The target is a bacterial immunity MXAN-0049 protein domain-containing protein, possibly a single domain of it, with the sequence MSERSDEYELSIDGLPPDIERLDLYFDSGNRITDNVDTIDVPYELYPEEYFVDNIIAPTRLGLLINKKVKAIFDSLDIKNIQYLNVRLLEKNTQSINQNYYIANVVGKYACVDKEASKLELFDDGDIQFINKLVLNINNGKDYGHIFRLSEFPSILIISDLLKTALAQNNVAGFKIYKPELFSL

The starting design is a 65-residue minibinder with the sequence QLTLPEAFIEALKELRKEGGQRYYVMQQYRPKKGDGDSSDEEEDENAIFASELDEEEKEILARLQ

Folding the sequences together gives this model.
């Protein structure tokens, strides 16, 4: 029996001070070259909230995942992720949790089918909203298992093999959409 | 640790050679309750939770048993 997403799963609502201070972006598709190994991430755990394998956070923080998810990525030989260590710092108790990583997915591909997708564009042609996403995949190209869209880099795309691996390992904290059913 | 059967991986790869590779969107962030935005309280019937296999994946696994 599958677990559904629950309102009590821990999430992060704001950007950690370290991210602002160091001007870091983990959602651009670009590797971070700064000499940074560990990021402190404050959180507040309300009654009945609990940790999950993926902690939902602002996209600028990349993916905030535990060792279980990292092991799945490693088992699929995913090489395009830059990991940083995380210290989750509970604001009230000062408790420290070190079982999580920031995963900066490096790599972007331009594969939005702009004619088949239902998009709202800014005047300069950049995407403002997505009402229906259709991808134009080149079957001869190796996109890997996880990548970002060049047309909208905060969006992550995963292969069906990675999706299946997450399901087989009962990973909590992600929501996954068929592109045609995705809106933003 | 990944626990996918090797036979399942090969079956999926063969299926994708004929029908093309499939991709999905993985949600990173959706604001809970933004100013003037109430979508976070609606049921998202389009979402597949990461812990769920779809019907095709279940069928592949069943055939390998």
């Amino acid at each position: 029996m599958s677990e559904r997403s629950d309102e009590y799963e821990l999430s992060i609502d704001g950007l950690p001070p370290d991210i602002e201070r160091l001007d870091l972006y983990f959602d651009s598709g670009n590797r971070i070259t700064d000499n940074v190994d560990t990021i402190d991430v404050p959180y507040e755990l309300y009654p009945e909230e609990y940790f999950v394998d993926n902690i939902i956070a602002p996209t600028r923080l990349g993916l905030l995942i535990n060792k279980k998810v990292k092991a799945i990525f490693d088992s699929l030989d995913i090489k395009n992720i830059q990991y940083l260590n995380v210290r989750l710092l509970e604001k009230n108790t000062q408790s420290i949790n070190q079982n999580y990583y920031i995963a900066n997915v490096v790599g972007k591909y331009a594969c939005v089918d702009k004619e088949a997708s239902k998009l709202e564009l800014f005047d300069d042609g950049d995407i403002q909203f997505i009402n229906k996403l259709v991808l134009n995949i080149n079957n001869g190209k190796d996109y890997g298992h996880i990548f970002r869209l060049s047309e909208f880099p905060s969006i992550l795309i995963i292969s069906d093999l990675l999706k299946t691996a997450l399901a087989q390992n009962n990973v909590a904290g992600f929501k996954i959409y068929k592109p045609e059913l995705f809106s933003l | 640790q990944l626990t996918l059967p090797e036979a399942f991986i090969e079956a999926l790869k063969e299926l994708r050679k004929e029908g093309g590779q499939r991709y999905y969107v993985m949600q990173q962030y959706r604001p809970k309750k933004g100013d003037g935005d109430s979508s976070d309280e609606e049921e998202d019937e389009n979402a597949i939770f990461a812990s769920e296999l779809d019907e095709e994946e279940k069928e592949i696994l069943a055939r390998l048993q």

The site centers on two target strands, around I158 and I176, and the helix running from D160 to Q168. The binder's first strand, Y23 to Q28, forms backbone hydrogen bonds with both target strands, while its first and third helices lie against the target helix. All structures and binding effects described here are predictions and may be mistaken. Replacements always refer to the binder.

The first mutant is L12H/Y24W/A47D. Binder L12 rests on target D160 and L161, Y24 on target D160, K163 and I176 to K178, and A47 on target K175 and Y177. The combination is predicted to be harmless but no improvement, and it is not kept. W24 hydrogen-bonds to target D160 and D47 forms a salt bridge with target K175, but binder I48 and A50 lose contacts, so gains and losses may cancel.

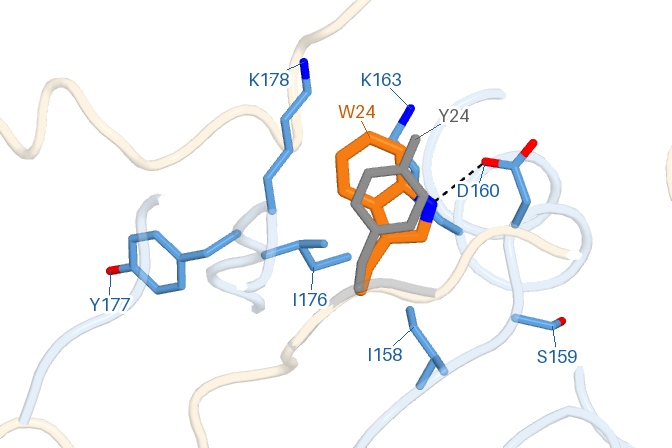
Y24W near target D160, K163 and I176, with the old side chain in gray, the new one in orange and target residues in blue. Here and below, any dashes link polar atoms that lie close in one sampled model; the discussion ignores those that don't recur across predictions.

Y24M alone exchanges the same strand tyrosine for a flexible, nonpolar chain. Computed binding goes up, making this the best design so far. M24 retains the backbone bond to target I158 and touches only K163 and I176 beyond it, while binder R22 gains a salt bridge with target D160. Methionine may fit between the lysine's aliphatic stem and the isoleucine more easily than a rigid ring does.

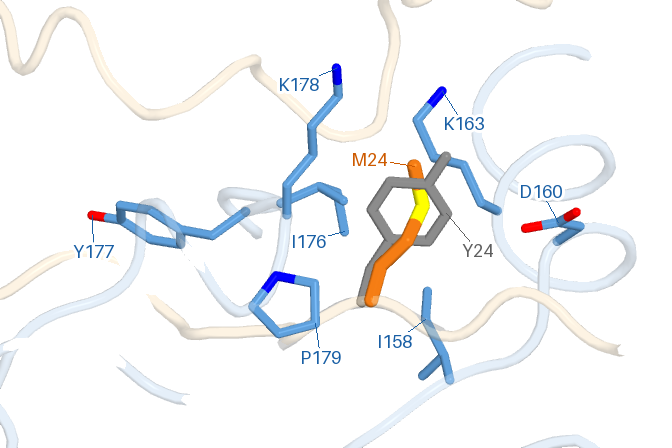
Y24M among target I158, K163 and I176.

R22E/K32A/S51N changes three loop residues. Binder R22 holds target D160 by a backbone bond and the salt bridge, K32 grazes target E7, and S51 meets target N170 and the backbone of V171. Predicted affinity falls sharply. E22 keeps the backbone bond but places a negative charge beside target D160, making repulsion a likely contributor. A32 has no lasting contact, and N51 trades the bond to target V171 for one to N170.

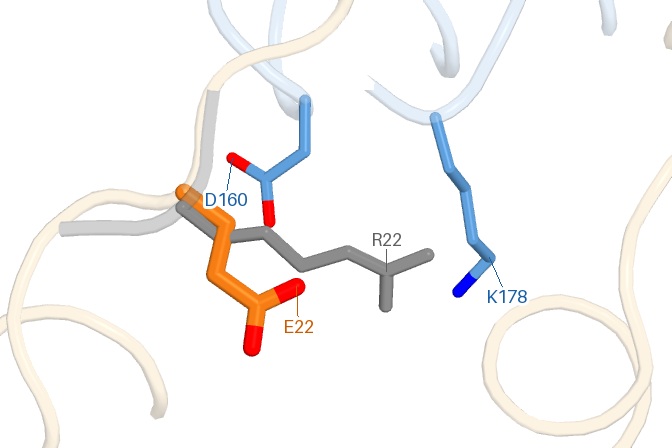
R22E with target D160 and K178.

In D40L/A47K/L53A, binder D40 has no stable partner, A47 lies against target K175 and Y177, and L53 brushes target K163 and A167. The mutant is predicted to bind worse, and its pose shifts. K47 reaches target D6 for a salt bridge but also sits near the like charge of K175, while L40 and A53 make no lasting contact. Repulsion and the shortened side chain at 53 could both contribute.

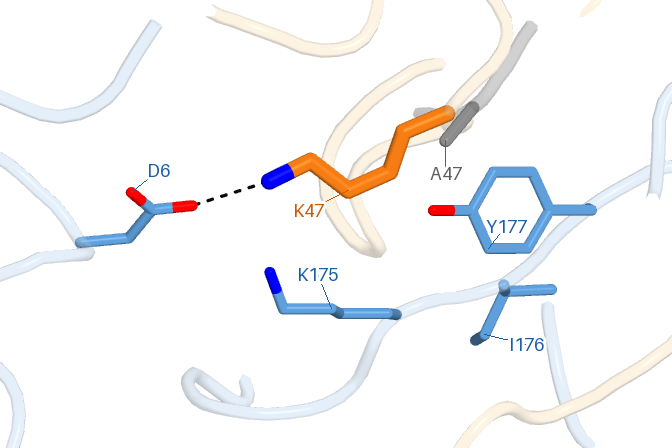
A47K with target D6, K175 and Y177.

L4V/N46R/D54S replaces binder L4, which touches target Q168; N46, which lies on target Y177 and L181 and bonds to the latter's backbone; and D54, at the edge of target K163. The set is computed to be unfavorable. R46 preserves the asparagine's contacts, V4 scarcely reaches Q168, and S54 removes a negative charge near K163. These modest changes do not single out a cause.

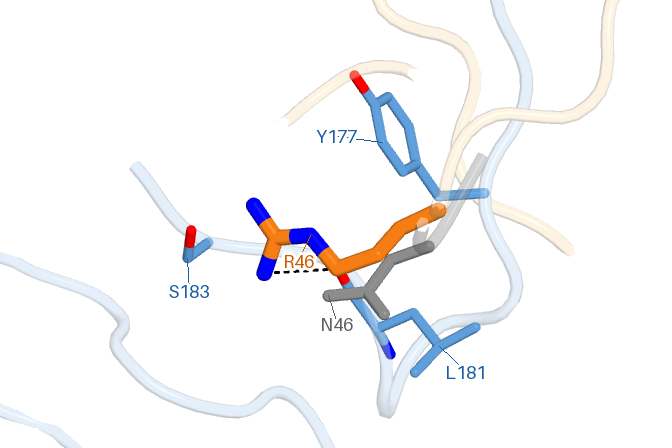
N46R beside target Y177, L181 and S183.

Q1V/G20Y/R22L/N46Q alters binder Q1 and G20, which skim target N170 and N139 respectively, along with R22 at target D160 and N46 at target Y177 and L181. Computed binding drops steeply, and the mutant cannot be placed reliably on the target. Leucine cannot pair with an aspartate's charge, and tyrosine may strain a loop shaped by glycine, but both explanations are conjecture.

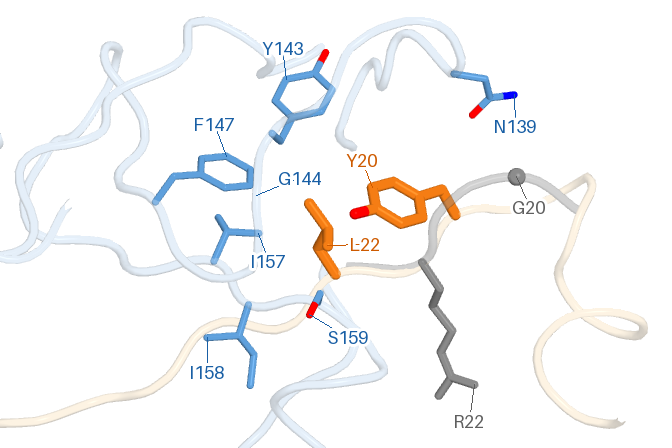
R22L and G20Y, laid onto the earlier design's pose, near target N139, Y143 and S159.

E57Y affects the binder's third helix, where the glutamate forms a salt bridge with target K163 and a hydrogen bond to T164. This replacement is predicted to be harmful. Y57 gives up both partners to bond with target D160, which loses its contact with binder L12 and its salt bridge with R22. A neutral ring seems a poor substitute for a carboxylate that serves both a lysine and a threonine.

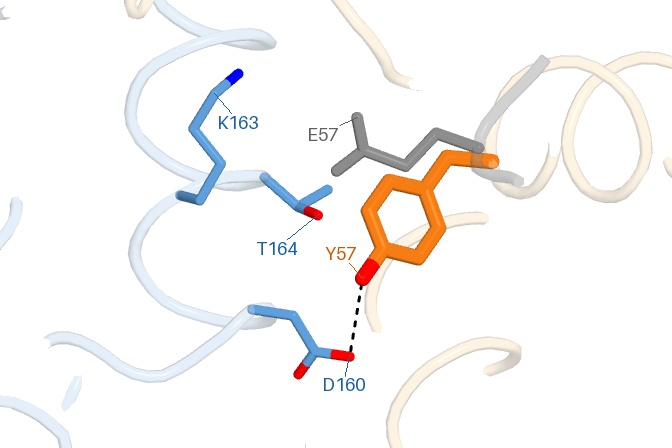
E57Y with target D160, K163 and T164.

D54K reverses the charge of a binder loop residue that only just reaches target K163. Predicted affinity falls a long way, even though K54 forms a salt bridge with target D160. Binder L12 and R22 lose packing against that aspartate, so the lysine may disturb existing partners. Negative charge near target K163 may also matter more than the light contact suggests, which would fit the earlier mutant containing D54S.

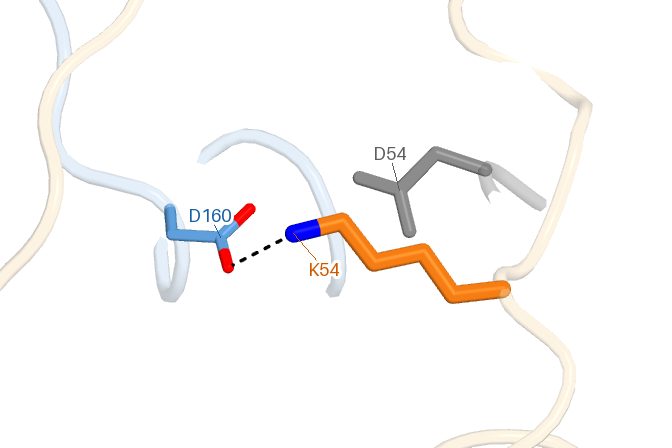
D54K and target D160.

L2D/L12F/P31D changes binder L2, which contacts target A167; L12, which covers target D160 and L161; and P31, which grazes target I56. The result is computed to be highly unfavorable, with no dependable model of the complex. Aspartate is a poor match for a nonpolar contact, and phenylalanine may crowd the target helix, although histidine at 12 was tolerated in an earlier combination. The individual effects cannot be separated.

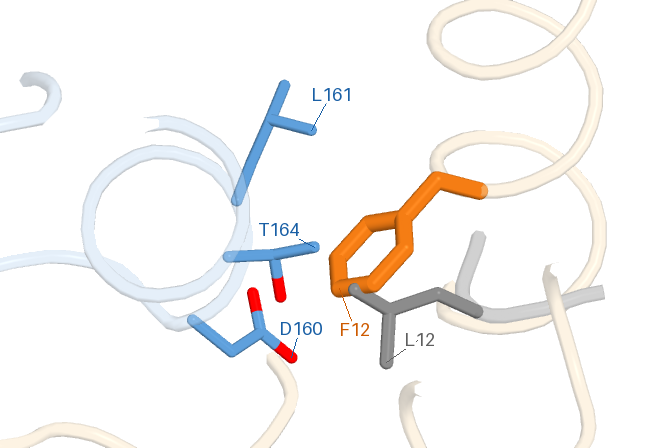
L12F with target D160, L161 and T164.

Q27V lies in the binder's first strand, where glutamine bonds to the backbone of target K175 and leans on Y177. Computed binding goes down. V27 keeps both interactions and adds side-chain contact with K175, but neighboring binder M26 loses target I176, and Q28 loses target I56 and A57. Although valine generally suits strands, replacing glutamine here may unsettle the adjacent residues.

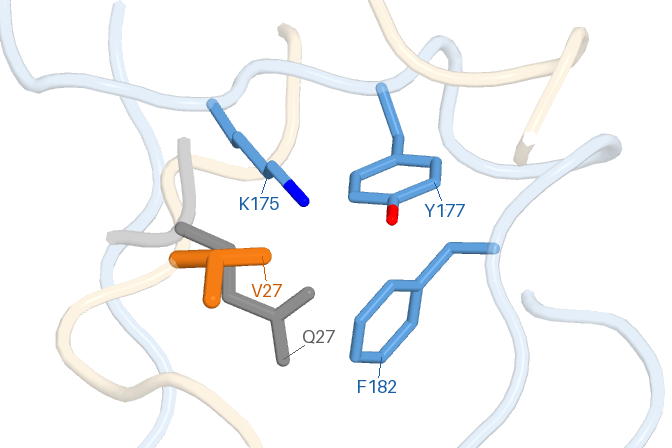
Q27V with target K175, Y177 and F182.

Q27Y/K32H/N46L puts a ring at that same position by target K175 and Y177, and also replaces binder K32, near target E7, and N46, on target Y177 and L181. This mutant is predicted to bind worse. Y27 leaves Y177 for target T59, S154, I155, F182 and L184. H32 has no regular partner, and L46 cannot make the side-chain hydrogen bond to target L181. The tyrosine's wider reach apparently does not offset the losses, which again include the bond from binder Q28 to target A57.

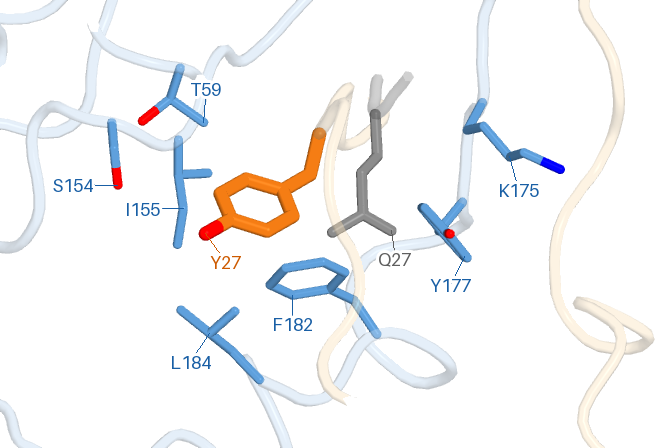
Q27Y with target T59, I155, Y177, F182 and L184.

In I9F/Q28P/D37P/L53Y, binder I9 lightly touches target L161 and T164, Q28 contacts target I56 and the backbone of A57, D37 has no stable partner, and L53 brushes target K163 and A167. Predicted affinity rises, and all four replacements enter the best design so far. F9 spreads across target L76, L161, T164 and A165, and Y53 lies on target A167 and Q168. P28 makes only light contacts and P37 none that last, but binder Y29 gains a backbone bond to target G173. Fuller coverage of the target helix and extended backbone pairing plausibly outweigh the loss of the salt bridge from binder R22.

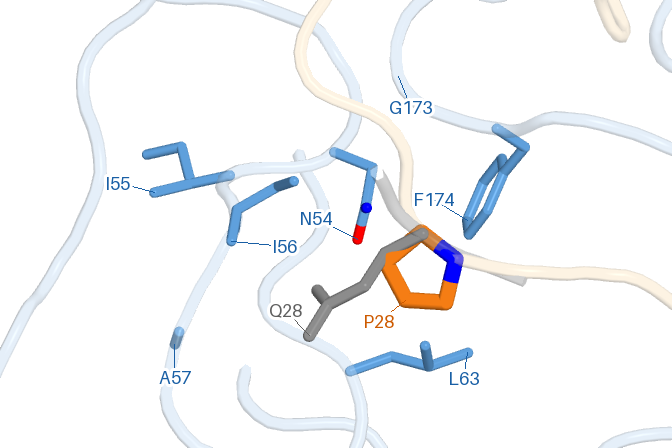
Q28P among target I56, A57, L63, G173 and F174.

R16I/V25T/Y53S replaces binder R16, which forms a salt bridge with target D160; V25, which bonds to the backbone of target Y177 and touches F182; and Y53, on target A167 and Q168. The combination is predicted to be very harmful, and no trustworthy pose emerges. It removes a charge partner, puts a hydroxyl at a nonpolar contact and discards a ring, any of which could be responsible.

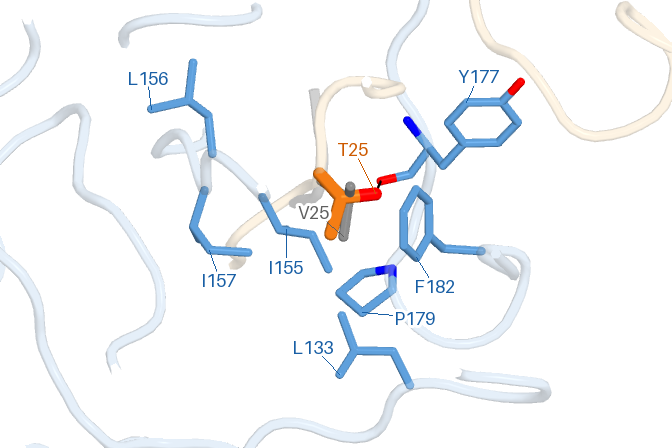
V25T near target Y177, P179 and F182.

P28H/A47Y/A50V/Y53N changes binder P28, loosely set near target I56 and F174; A47, on target K175 and Y177; Y53, on the target helix; and A50, which nestles against target L166, F174 and I176 with backbone bonds to A167 and F174. Computed binding declines. H28 touches target T59 and Y47 bonds to target D6, but N53 loses contact, V50 loses both backbone bonds, and binder Y29 no longer pairs with target G173. Valine may be too bulky to let the backbone approach closely, though it is not tested alone.

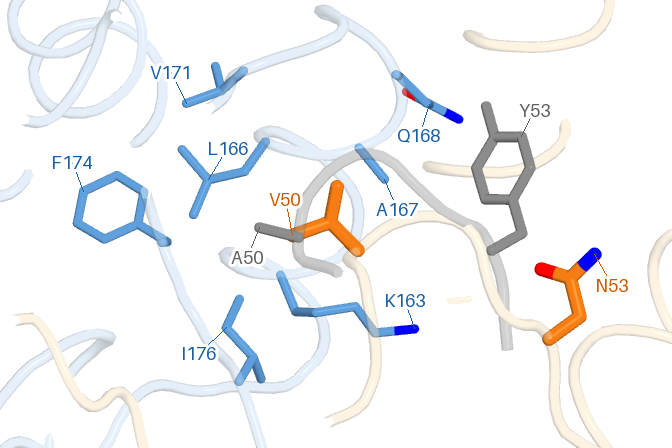
A50V and Y53N with target L166, A167, Q168, F174 and I176.

F8L/P31R/K33P replaces binder F8, on target T164; P31, on target E9 and G173; and K33, on target E7 and Y50. Together these are predicted to be helpful, and the mutant becomes the best design so far. L8 keeps the threonine contact, R31 makes a backbone hydrogen bond with target E9, and P33 rests on target Y8. Binder R30 also reaches target S11, and P5 reaches target Q168. A better-seated loop along the target's N-terminal segment may account for the gain, but no replacement can be credited alone.

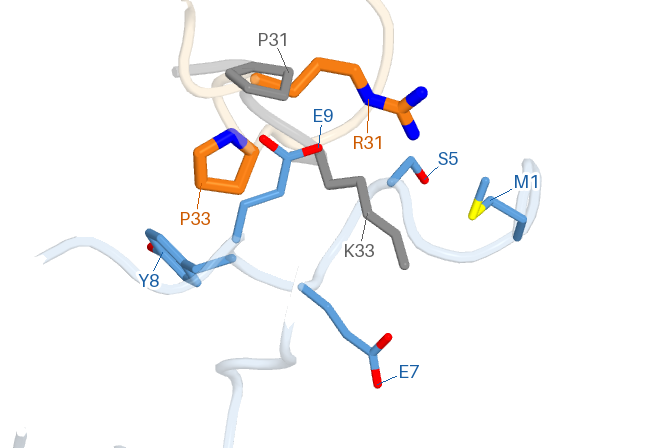
K33P and P31R near target E7, Y8 and E9, with the old binder laid onto the new pose.

M24V/V25W/E57Q alters binder M24 and V25, which pair with the backbones of target I158 and Y177, and E57, which engages target K163 and T164. Predicted affinity falls drastically, leaving the binder without a credible pose. Valine may be too short at 24 and tryptophan too large at 25, while glutamine cannot form the salt bridge.

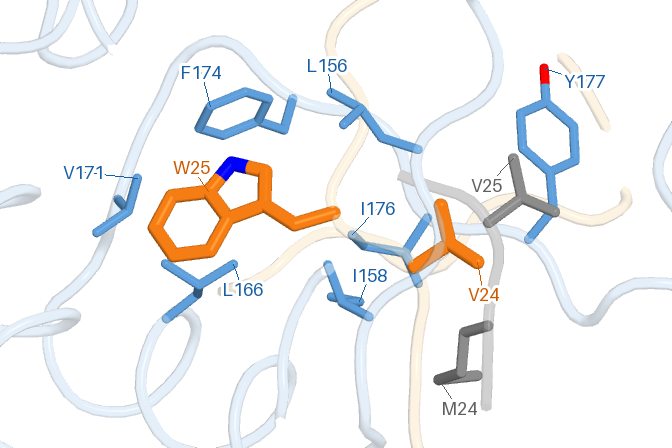
V25W and M24V, laid onto the earlier design's pose, near target I158, I176 and Y177.

The best design overall carries F8L/I9F/Y24M/Q28P/P31R/K33P/D37P/L53Y. It is predicted to bind far better than the starting design, with a confidently modelled interface, and its sequence is QLTLPEALFEALKELRKEGGQRYMVMQPYRRKPGDGPSSDEEEDENAIFASEYDEEEKEILARLQ

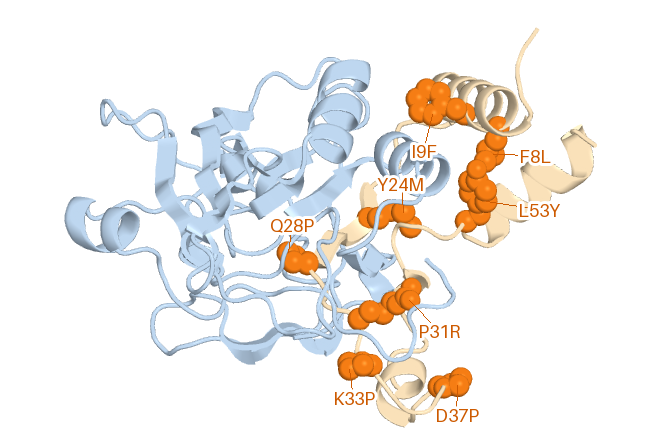
The final complex, with the target in pale blue, the binder in pale orange and side chains that differ from the start as orange spheres.

The predictions favor a binder that maintains backbone pairing with the target through positions 22 to 27, 29, 48, 50 and 51. Within that frame, binder Y23 covers target I137, Y143, F147 and I157, and M26 meets target I158, F174 and I176, though neither was varied. Single replacements support flexible methionine over tyrosine at 24, glutamine over valine at 27, and acidic residues at 54 and 57 near target K163.

Evidence from combined replacements is less certain. It favors aromatic rings at binder 9 and 53 against the target helix, small nonpolar residues at 25 and 50, and arginines at 16 and 22 near target D160. It also supports retaining binder N46 at target L181 and a loop from 30 to 33 that follows target Y8 and E9. The predictions argue against an acid at binder 22, a lysine at 54, bulk that disturbs the backbone pairing, and new salt bridges or ring contacts gained at the expense of established interactions.